# Designing a nanobody against a nucleotidyl transferase domain protein

The target is a polymerase nucleotidyl transferase domain-containing protein from Campylobacterota.

Target sequence: MPDKNQILSTLRAYKEEYGNRYGIEEIGIFGSYARGDAKEDSDVDIFLKLRHSNLFLLSRIRIELEELLGIHTDLVQLRERMNQSLKKHIEQEAISA

Starting nanobody, numbered sequentially along the chain: QVQLQESGGGLVQAGGSLRLSCAKSGRTYDVVVMGWFRQAPGKEREFVAAINWSDGSTNYADSVKGRFTILRDKGMNTAYLQMNSLEPEDTAVYYCAANAVSRLTGKLRLFWGQGTQVTVSS

Computed backbone of the complex, before any changes:
Amino acid sequence: MPDKNQILSTLRAYKEEYGNRYGIEEIGIFGSYARGDAKEDSDVDIFLKLRHSNLFLLSRIRIELEELLGIHTDLVQLRERMNQSLKKHIEQEAISA
Amino acid sequence: QVQLQESGGGLVQAGGSLRLSCAKSGRTYDVVVMGWFRQAPGKEREFVAAINWSDGSTNYADSVKGRFTILRDKGMNTAYLQMNSLEPEDTAVYYCAANAVSRLTGKLRLFWGQGTQVTVSS
Repeated sequence: MPDKNQILSTLRAYKEEYGNRYGIEEIGIFGSYARGDAKEDSDVDIFLKLRHSNLFLLSRIRIELEELLGIHTDLVQLRERMNQSLKKHIEQEAISA
Repeated sequence: QVQLQESGGGLVQAGGSLRLSCAKSGRTYDVVVMGWFRQAPGKEREFVAAINWSDGSTNYADSVKGRFTILRDKGMNTAYLQMNSLEPEDTAVYYCAANAVSRLTGKLRLFWGQGTQVTVSS
């Protein structure tokens, strides 16, 4: 089970390699891995900001990150028009890579 | 073999409606996302609409919001694009696309349909 620092290092490398191609403005973690209370079966909660997005790109990023991390991931795009309670929750826990 | 069978295009007057269908055949891949892109002459292919196969969530290009609706039928492996209030600038070849994962390898692949012409006359 990778720890928080290993996850962040992987996301940082991913952004360096693919960030320009995919338009990734920011990527990081929230949820149990960011808080430090993840369990063996916890998913990694990943947030990202994309310059332009669609579900095809989001599904590709999620699957590539799952392959790199070896853990199921939940990917959330931060946008201005989204559920504001969720947005605030993510922003309170967010750790950017 | 995976194929995306498209139908529903044609010629329509401005303000009219069309409904596109895209059915995935083949059993070796599981759909993750289906949707449409379009390409007008002399322009790059642009995103139109997509639907997440498992939870049904959708997203749309700004240019079609409120006019187009994407739906899915999981049992038939088919997506539908309802296009209302069509405008001449919607004229394009519409390409169905699917992100799907191999049941054998788990790898993601992007599949494209052959495209269907939509022409909106003024």

All structures here are predicted, and every effect is computed from them, not measured.

## Candidate 1

The binder's Gly35 in CDR1 grazes target Phe56, while its Leu108 in CDR3 rests on target Arg60 and Ile63. How does Gly35→Ala/Leu108→Arg fare?

It ranks lower, so the starting design remains the incumbent. The candidate has no reliably predicted binding position. An added methyl may crowd Phe56, or the new arginine may repel Arg60, but the effects cannot be separated.

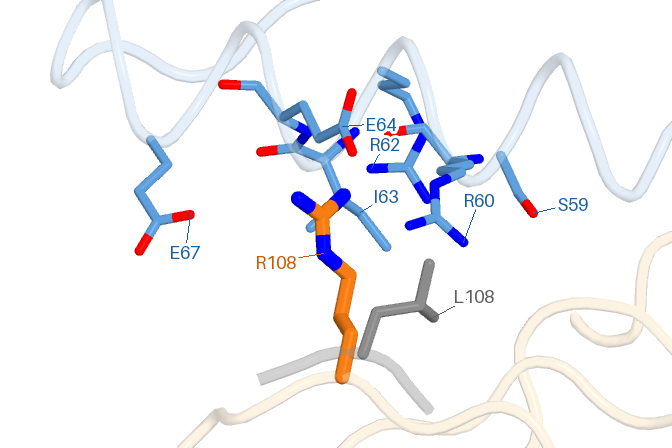
Leu108→Arg overlaid on the incumbent's pose (old side chain gray, new orange), with target Ser59, Arg60, Arg62, Ile63, Glu64 and Glu67 in blue. Only one of the repeated predictions is pictured each time, with dashes for its possible hydrogen bonds; the text goes by what most predictions agree on, which may be fewer bonds.

## Candidate 2

In CDR3, Asn99 lies against target Phe56 and hydrogen-bonds to its backbone and to target Ser59. With Gly35 also bordering Phe56, what does Gly35→Asp/Asn99→Ala do?

The pair is predicted to be deleterious, and its placement is uncertain. Alanine cannot make those side-chain hydrogen bonds, and aspartate may bury a charge beside an aromatic ring. Either could be costly.

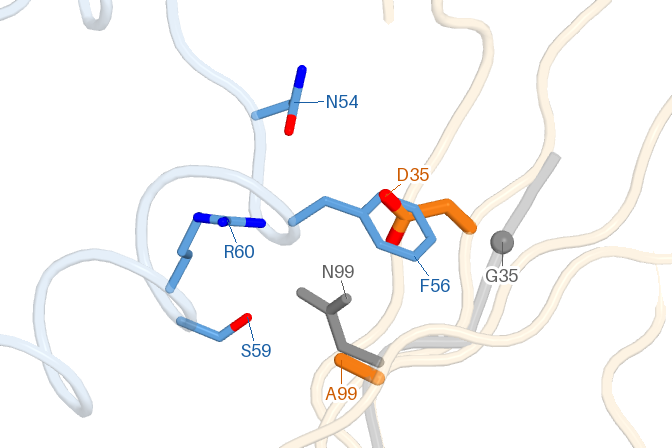
Gly35→Asp/Asn99→Ala overlaid on the incumbent's pose, with target Asn54, Phe56, Ser59 and Arg60.

## Candidate 3

In CDR2, Ile51 brushes target Leu55, while Asn59 contacts target Asn54 and Leu55 and hydrogen-bonds to the latter's backbone. Where does Ile51→Ser/Asn59→Phe rank?

It comes out behind in the prediction, without a dependable pose. Phenylalanine cannot keep the hydrogen bond, and serine may weaken the nanobody's own hydrophobic packing.

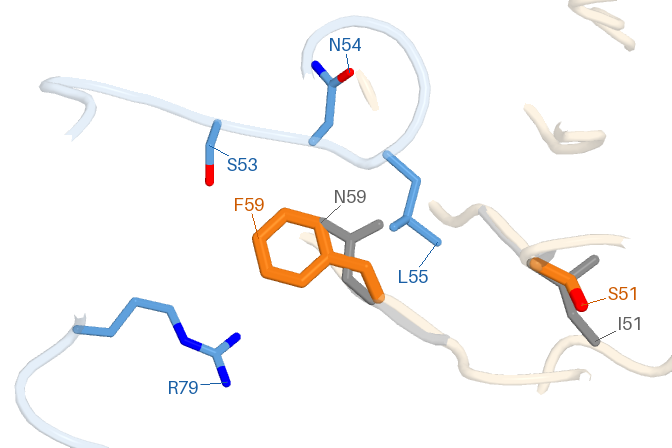
Ile51→Ser/Asn59→Phe overlaid on the incumbent's pose, with target Ser53, Asn54, Leu55 and Arg79.

## Candidate 4

The binder's Asn99 hydrogen-bonds to target Phe56 and Ser59, and both it and Leu110 in CDR3 press against Phe56. What follows from Asn99→Leu/Leu110→Phe?

This candidate ranks higher and becomes the incumbent. Leu99 lies along target Phe56, Ser59 and Arg60, and Phe110 meets Phe56. Broader nonpolar contact and aromatic pairing plausibly outweigh the lost hydrogen bonds, though neither change can be credited alone.

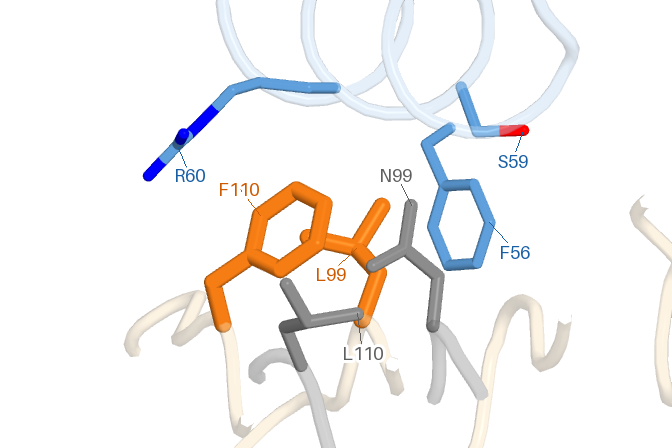
Asn99→Leu/Leu110→Phe, with target Phe56, Ser59 and Arg60.

## Candidate 5

The binder's Ile51 makes only glancing contact with target Leu55. What is the effect of Ile51→Ala alone?

By the model, the design is far less likely to bind, and no convincing complex emerges. So slight a contact does not explain the loss. Isoleucine probably supports CDR2 from within the fold.

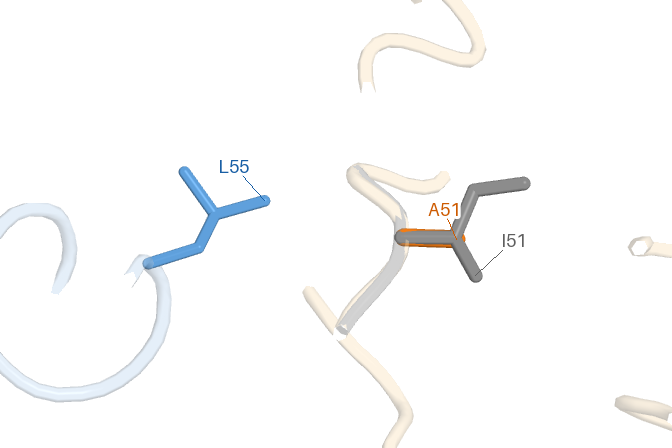
Ile51→Ala overlaid on the incumbent's pose, with target Leu55.

## Candidate 6

The binder's Leu108 sits against Arg60 and Ile63 on the target's helical surface. How does Leu108→Pro compare?

It comes out ahead in the prediction and is carried forward. Pro108 keeps the Ile63 contact, and binder Val101 now reaches that residue too. Proline restricts the backbone, which may hold CDR3 in a shape that suits this surface.

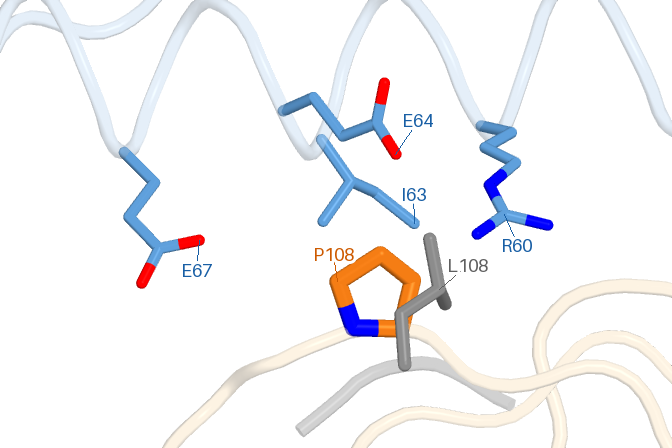
Leu108→Pro, with target Arg60, Ile63, Glu64 and Glu67.

## Candidate 7

Lys107 in CDR3 just reaches target Glu67. What does Lys107→Arg do?

The change is predicted to be about neutral, and lysine stays. Arginine's contact with Glu67 is equally marginal, so exchanging one positive side chain for another seems to add little.

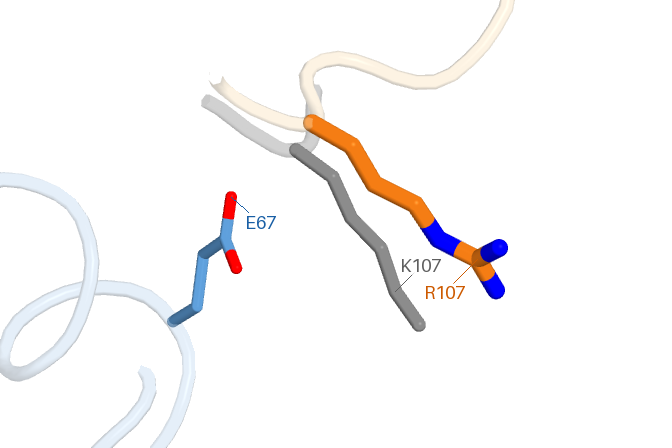
Lys107→Arg, with target Glu67.

## Candidate 8

Trp53 in CDR2 has no consistent contact with the target. How does Trp53→Gly fare?

It ranks lower and is dropped. Glycine makes no lasting contact either, so the interface offers no explanation. Replacing a large ring with the most flexible residue may loosen CDR2.

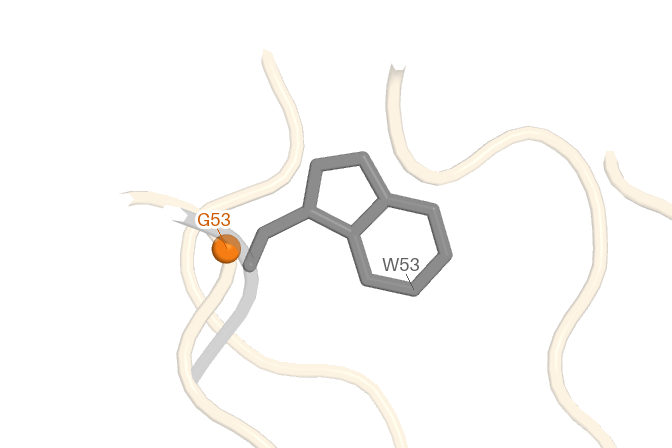
Trp53→Gly, with no target residue near enough to draw.

## Candidate 9

Ala50 in CDR2 nestles against target Leu55 and Phe56. What happens with Ala50→Gly?

The candidate ranks about level with the incumbent, which keeps alanine. Glycine only skims both target residues, suggesting that the methyl group contributes little overall.

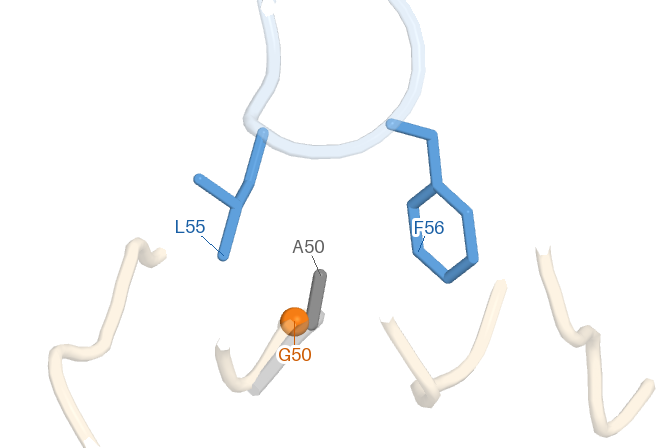
Ala50→Gly, with target Leu55 and Phe56.

## Candidate 10

In CDR1, Thr28 has no regular target partner and Met34 lightly touches target Phe56. Where does Thr28→Ser/Met34→Ile rank?

It ranks higher, and both changes join the incumbent. Ser28 and Ile34 engage the target no more than their predecessors, but binder Pro108 gains contact with target Glu64. A subtle shift in the loops may be responsible, arising from either change or both.

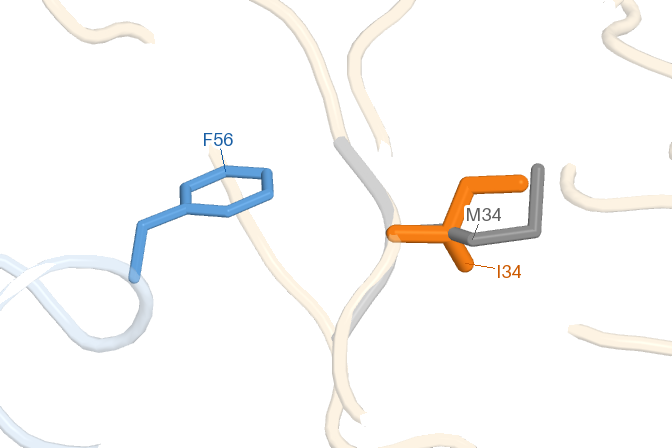
Met34→Ile, with target Phe56.

## Candidate 11

The binder's Gly35 borders target Phe56, and Ala97 at the base of CDR3 sits against the same residue. What comes of Gly35→Ile/Ala97→Trp?

The prediction puts it far behind, with no trustworthy placement. Both replacements add bulk, probably filling the space that Phe56 needs. Every candidate that replaces Gly35 loses ground, though always alongside another change.

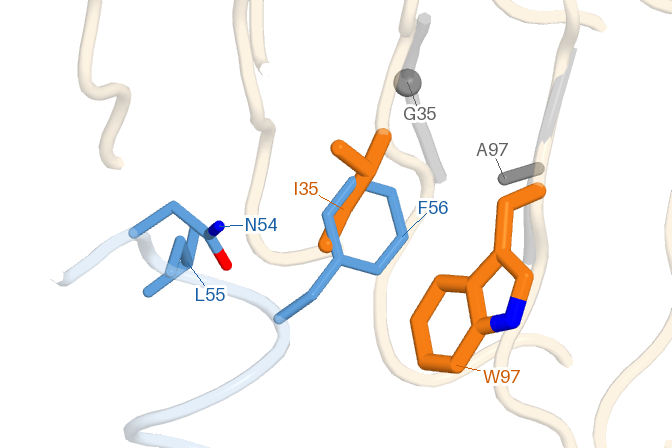
Gly35→Ile/Ala97→Trp overlaid on the incumbent's pose, with target Asn54, Leu55 and Phe56.

## Candidate 12

In CDR3, Leu99 covers target Phe56, Ser59 and Arg60, while Gly106 skirts target Ile63 and Glu67. How does Leu99→His/Gly106→Phe compare?

It is predicted to be strongly deleterious, and its contacts cannot be read with confidence. Histidine's rigid, polar ring may fit poorly in leucine's place, or phenylalanine may disrupt a turn that depends on glycine.

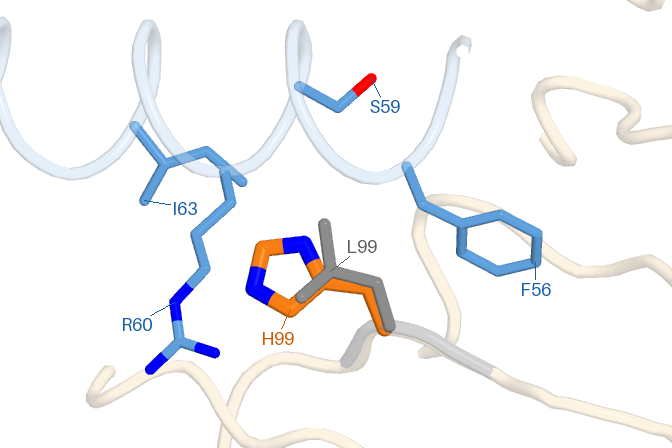
Leu99→His overlaid on the incumbent's pose, with target Phe56, Ser59, Arg60 and Ile63.

## Candidate 13

In the incumbent, Val32 in CDR1 contacts target Ile63, and Phe110 lies against target Phe56 and Arg60. What does Val32→Ile/Phe110→Glu do?

The model makes this candidate less likely to bind. Ile32 still meets Ile63, and Glu110 touches Phe56 and forms a salt bridge with Arg60. Binder Leu99 and Lys107 gain contact with target Ile63 and Glu67, respectively. However, binder Val33 loses its packing against target Leu55, as do binder Phe47 and Ala50 against Phe56. The new charge pair seems a poor trade for that hydrophobic enclosure.

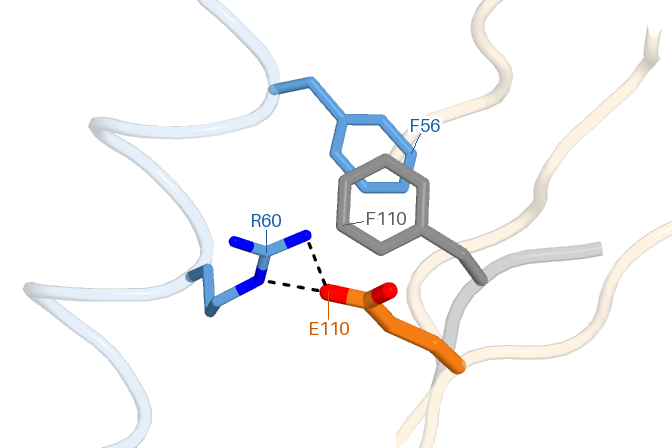
Phe110→Glu, with target Phe56 and Arg60.

## Candidate 14

With binder Val32 resting on target Ile63, what is the effect of Val32→Ile by itself?

It is essentially neutral in the prediction, so valine remains. Isoleucine keeps the same contact, and its extra carbon appears tolerated. This points to Glu110 as the cause of the previous candidate's decline.

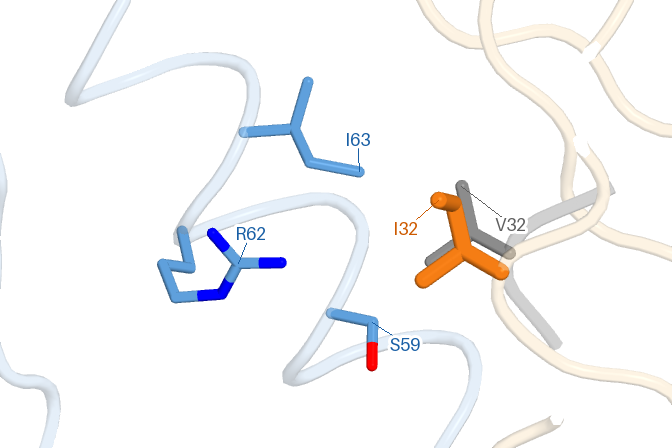
Val32→Ile, with target Ser59, Arg62 and Ile63.

## Candidate 15

Neither Val31 in CDR1 nor Lys107 in CDR3 holds a stable target contact in the incumbent. How does Val31→Ile/Lys107→Arg fare?

It ranks lower. Ile31 finds no partner, Arg107 grazes target Glu67, and binder Pro108 loses its packing against target Glu64. Since Lys107→Arg is neutral in an earlier design, Ile31 may be the cause, but this pair does not isolate it.

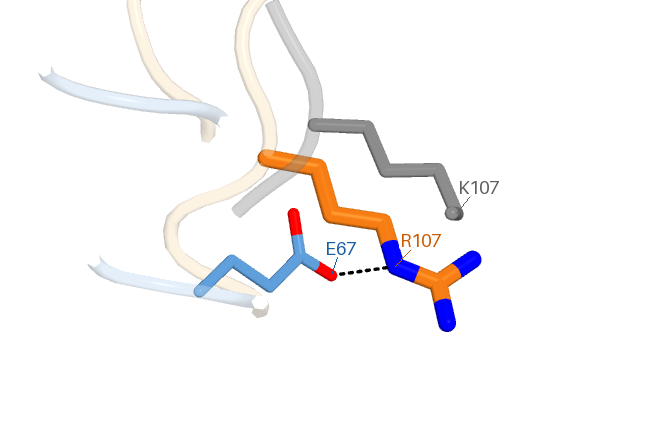
Lys107→Arg, with target Glu67.

## Candidate 16

In CDR3, Leu104 lacks a persistent target contact, whereas Phe110 meets target Phe56 and Arg60. What follows from Leu104→Arg/Phe110→Glu?

This pair comes out behind in the prediction. Arg104 stays unengaged, while Glu110 again touches Phe56 and forms a salt bridge with Arg60. Binder Leu99 gains target Ile63, and binder Pro108 gains target Glu67. Yet binder Val33, Phe47 and Ala50 lose the same contacts as in candidate 13, which suggests that glutamate draws the nanobody away from the hydrophobic patch.

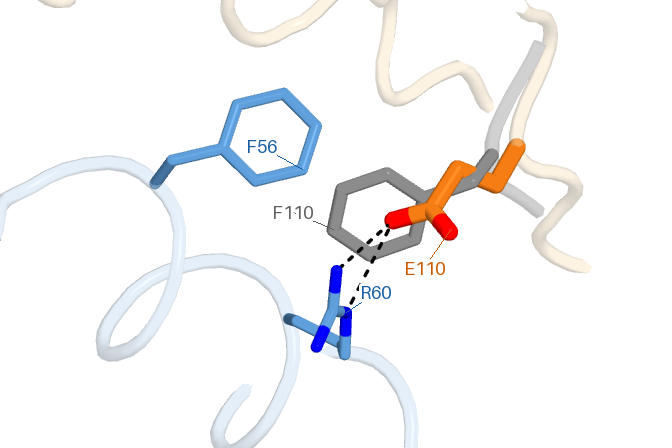
Phe110→Glu, with the incumbent overlaid on the candidate's pose beside target Phe56 and Arg60.

## Candidate 17

The binder's Val32 touches target Ile63, and its Pro108 now spans target Arg60, Ile63 and Glu64. Where does Val32→Gly/Pro108→Leu rank?

It ranks far lower, with no reliable binding arrangement. Glycine removes a side chain facing Ile63, and leucine undoes an earlier gain, perhaps relaxing CDR3. Their separate shares are unknown.

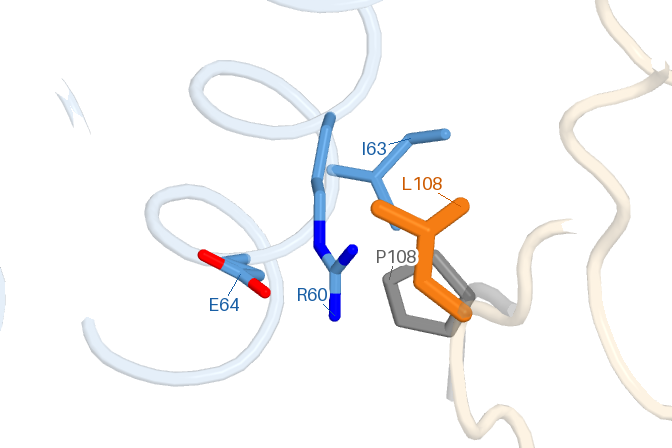
Pro108→Leu overlaid on the incumbent's pose, with target Arg60, Ile63 and Glu64.

## The final design and what this target wants

The best design is candidate 10, carrying Thr28→Ser/Met34→Ile/Asn99→Leu/Leu108→Pro/Leu110→Phe. It ranks far higher than the start, and its interface is predicted with moderate confidence.

Final sequence: QVQLQESGGGLVQAGGSLRLSCAKSGRSYDVVVIGWFRQAPGKEREFVAAINWSDGSTNYADSVKGRFTILRDKGMNTAYLQMNSLEPEDTAVYYCAALAVSRLTGKPRFFWGQGTQVTVSS

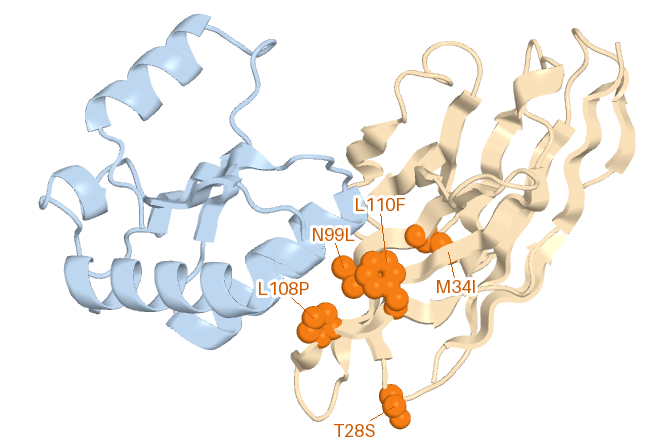
The final complex, with the target pale blue, the binder pale orange and side chains that differ from the start as orange spheres.

The predictions favor a hydrophobic enclosure for target Phe56, built from binder Val33, Phe37, Phe47, Ala50, Ala97, Leu99 and Phe110. Leucine at 99 and phenylalanine at 110 do well together, while positions 35 and 97 appear best kept small. Nearby, binder Val33 and Ala50 cover target Leu55, and binder Asn59 supplies a hydrogen bond to its backbone.

Around target Ile63, the predictions favor proline at binder position 108, supported by Val101 and by valine or isoleucine at 32. They also favor the binder's Ser28 and Ile34 as a pair, and keeping its Ile51 and Trp53, although these make little or no direct contact. They disfavor trimming those CDR2 side chains, crowding the space for target Phe56, and trading the aromatic ring at binder position 110 for a salt bridge to target Arg60.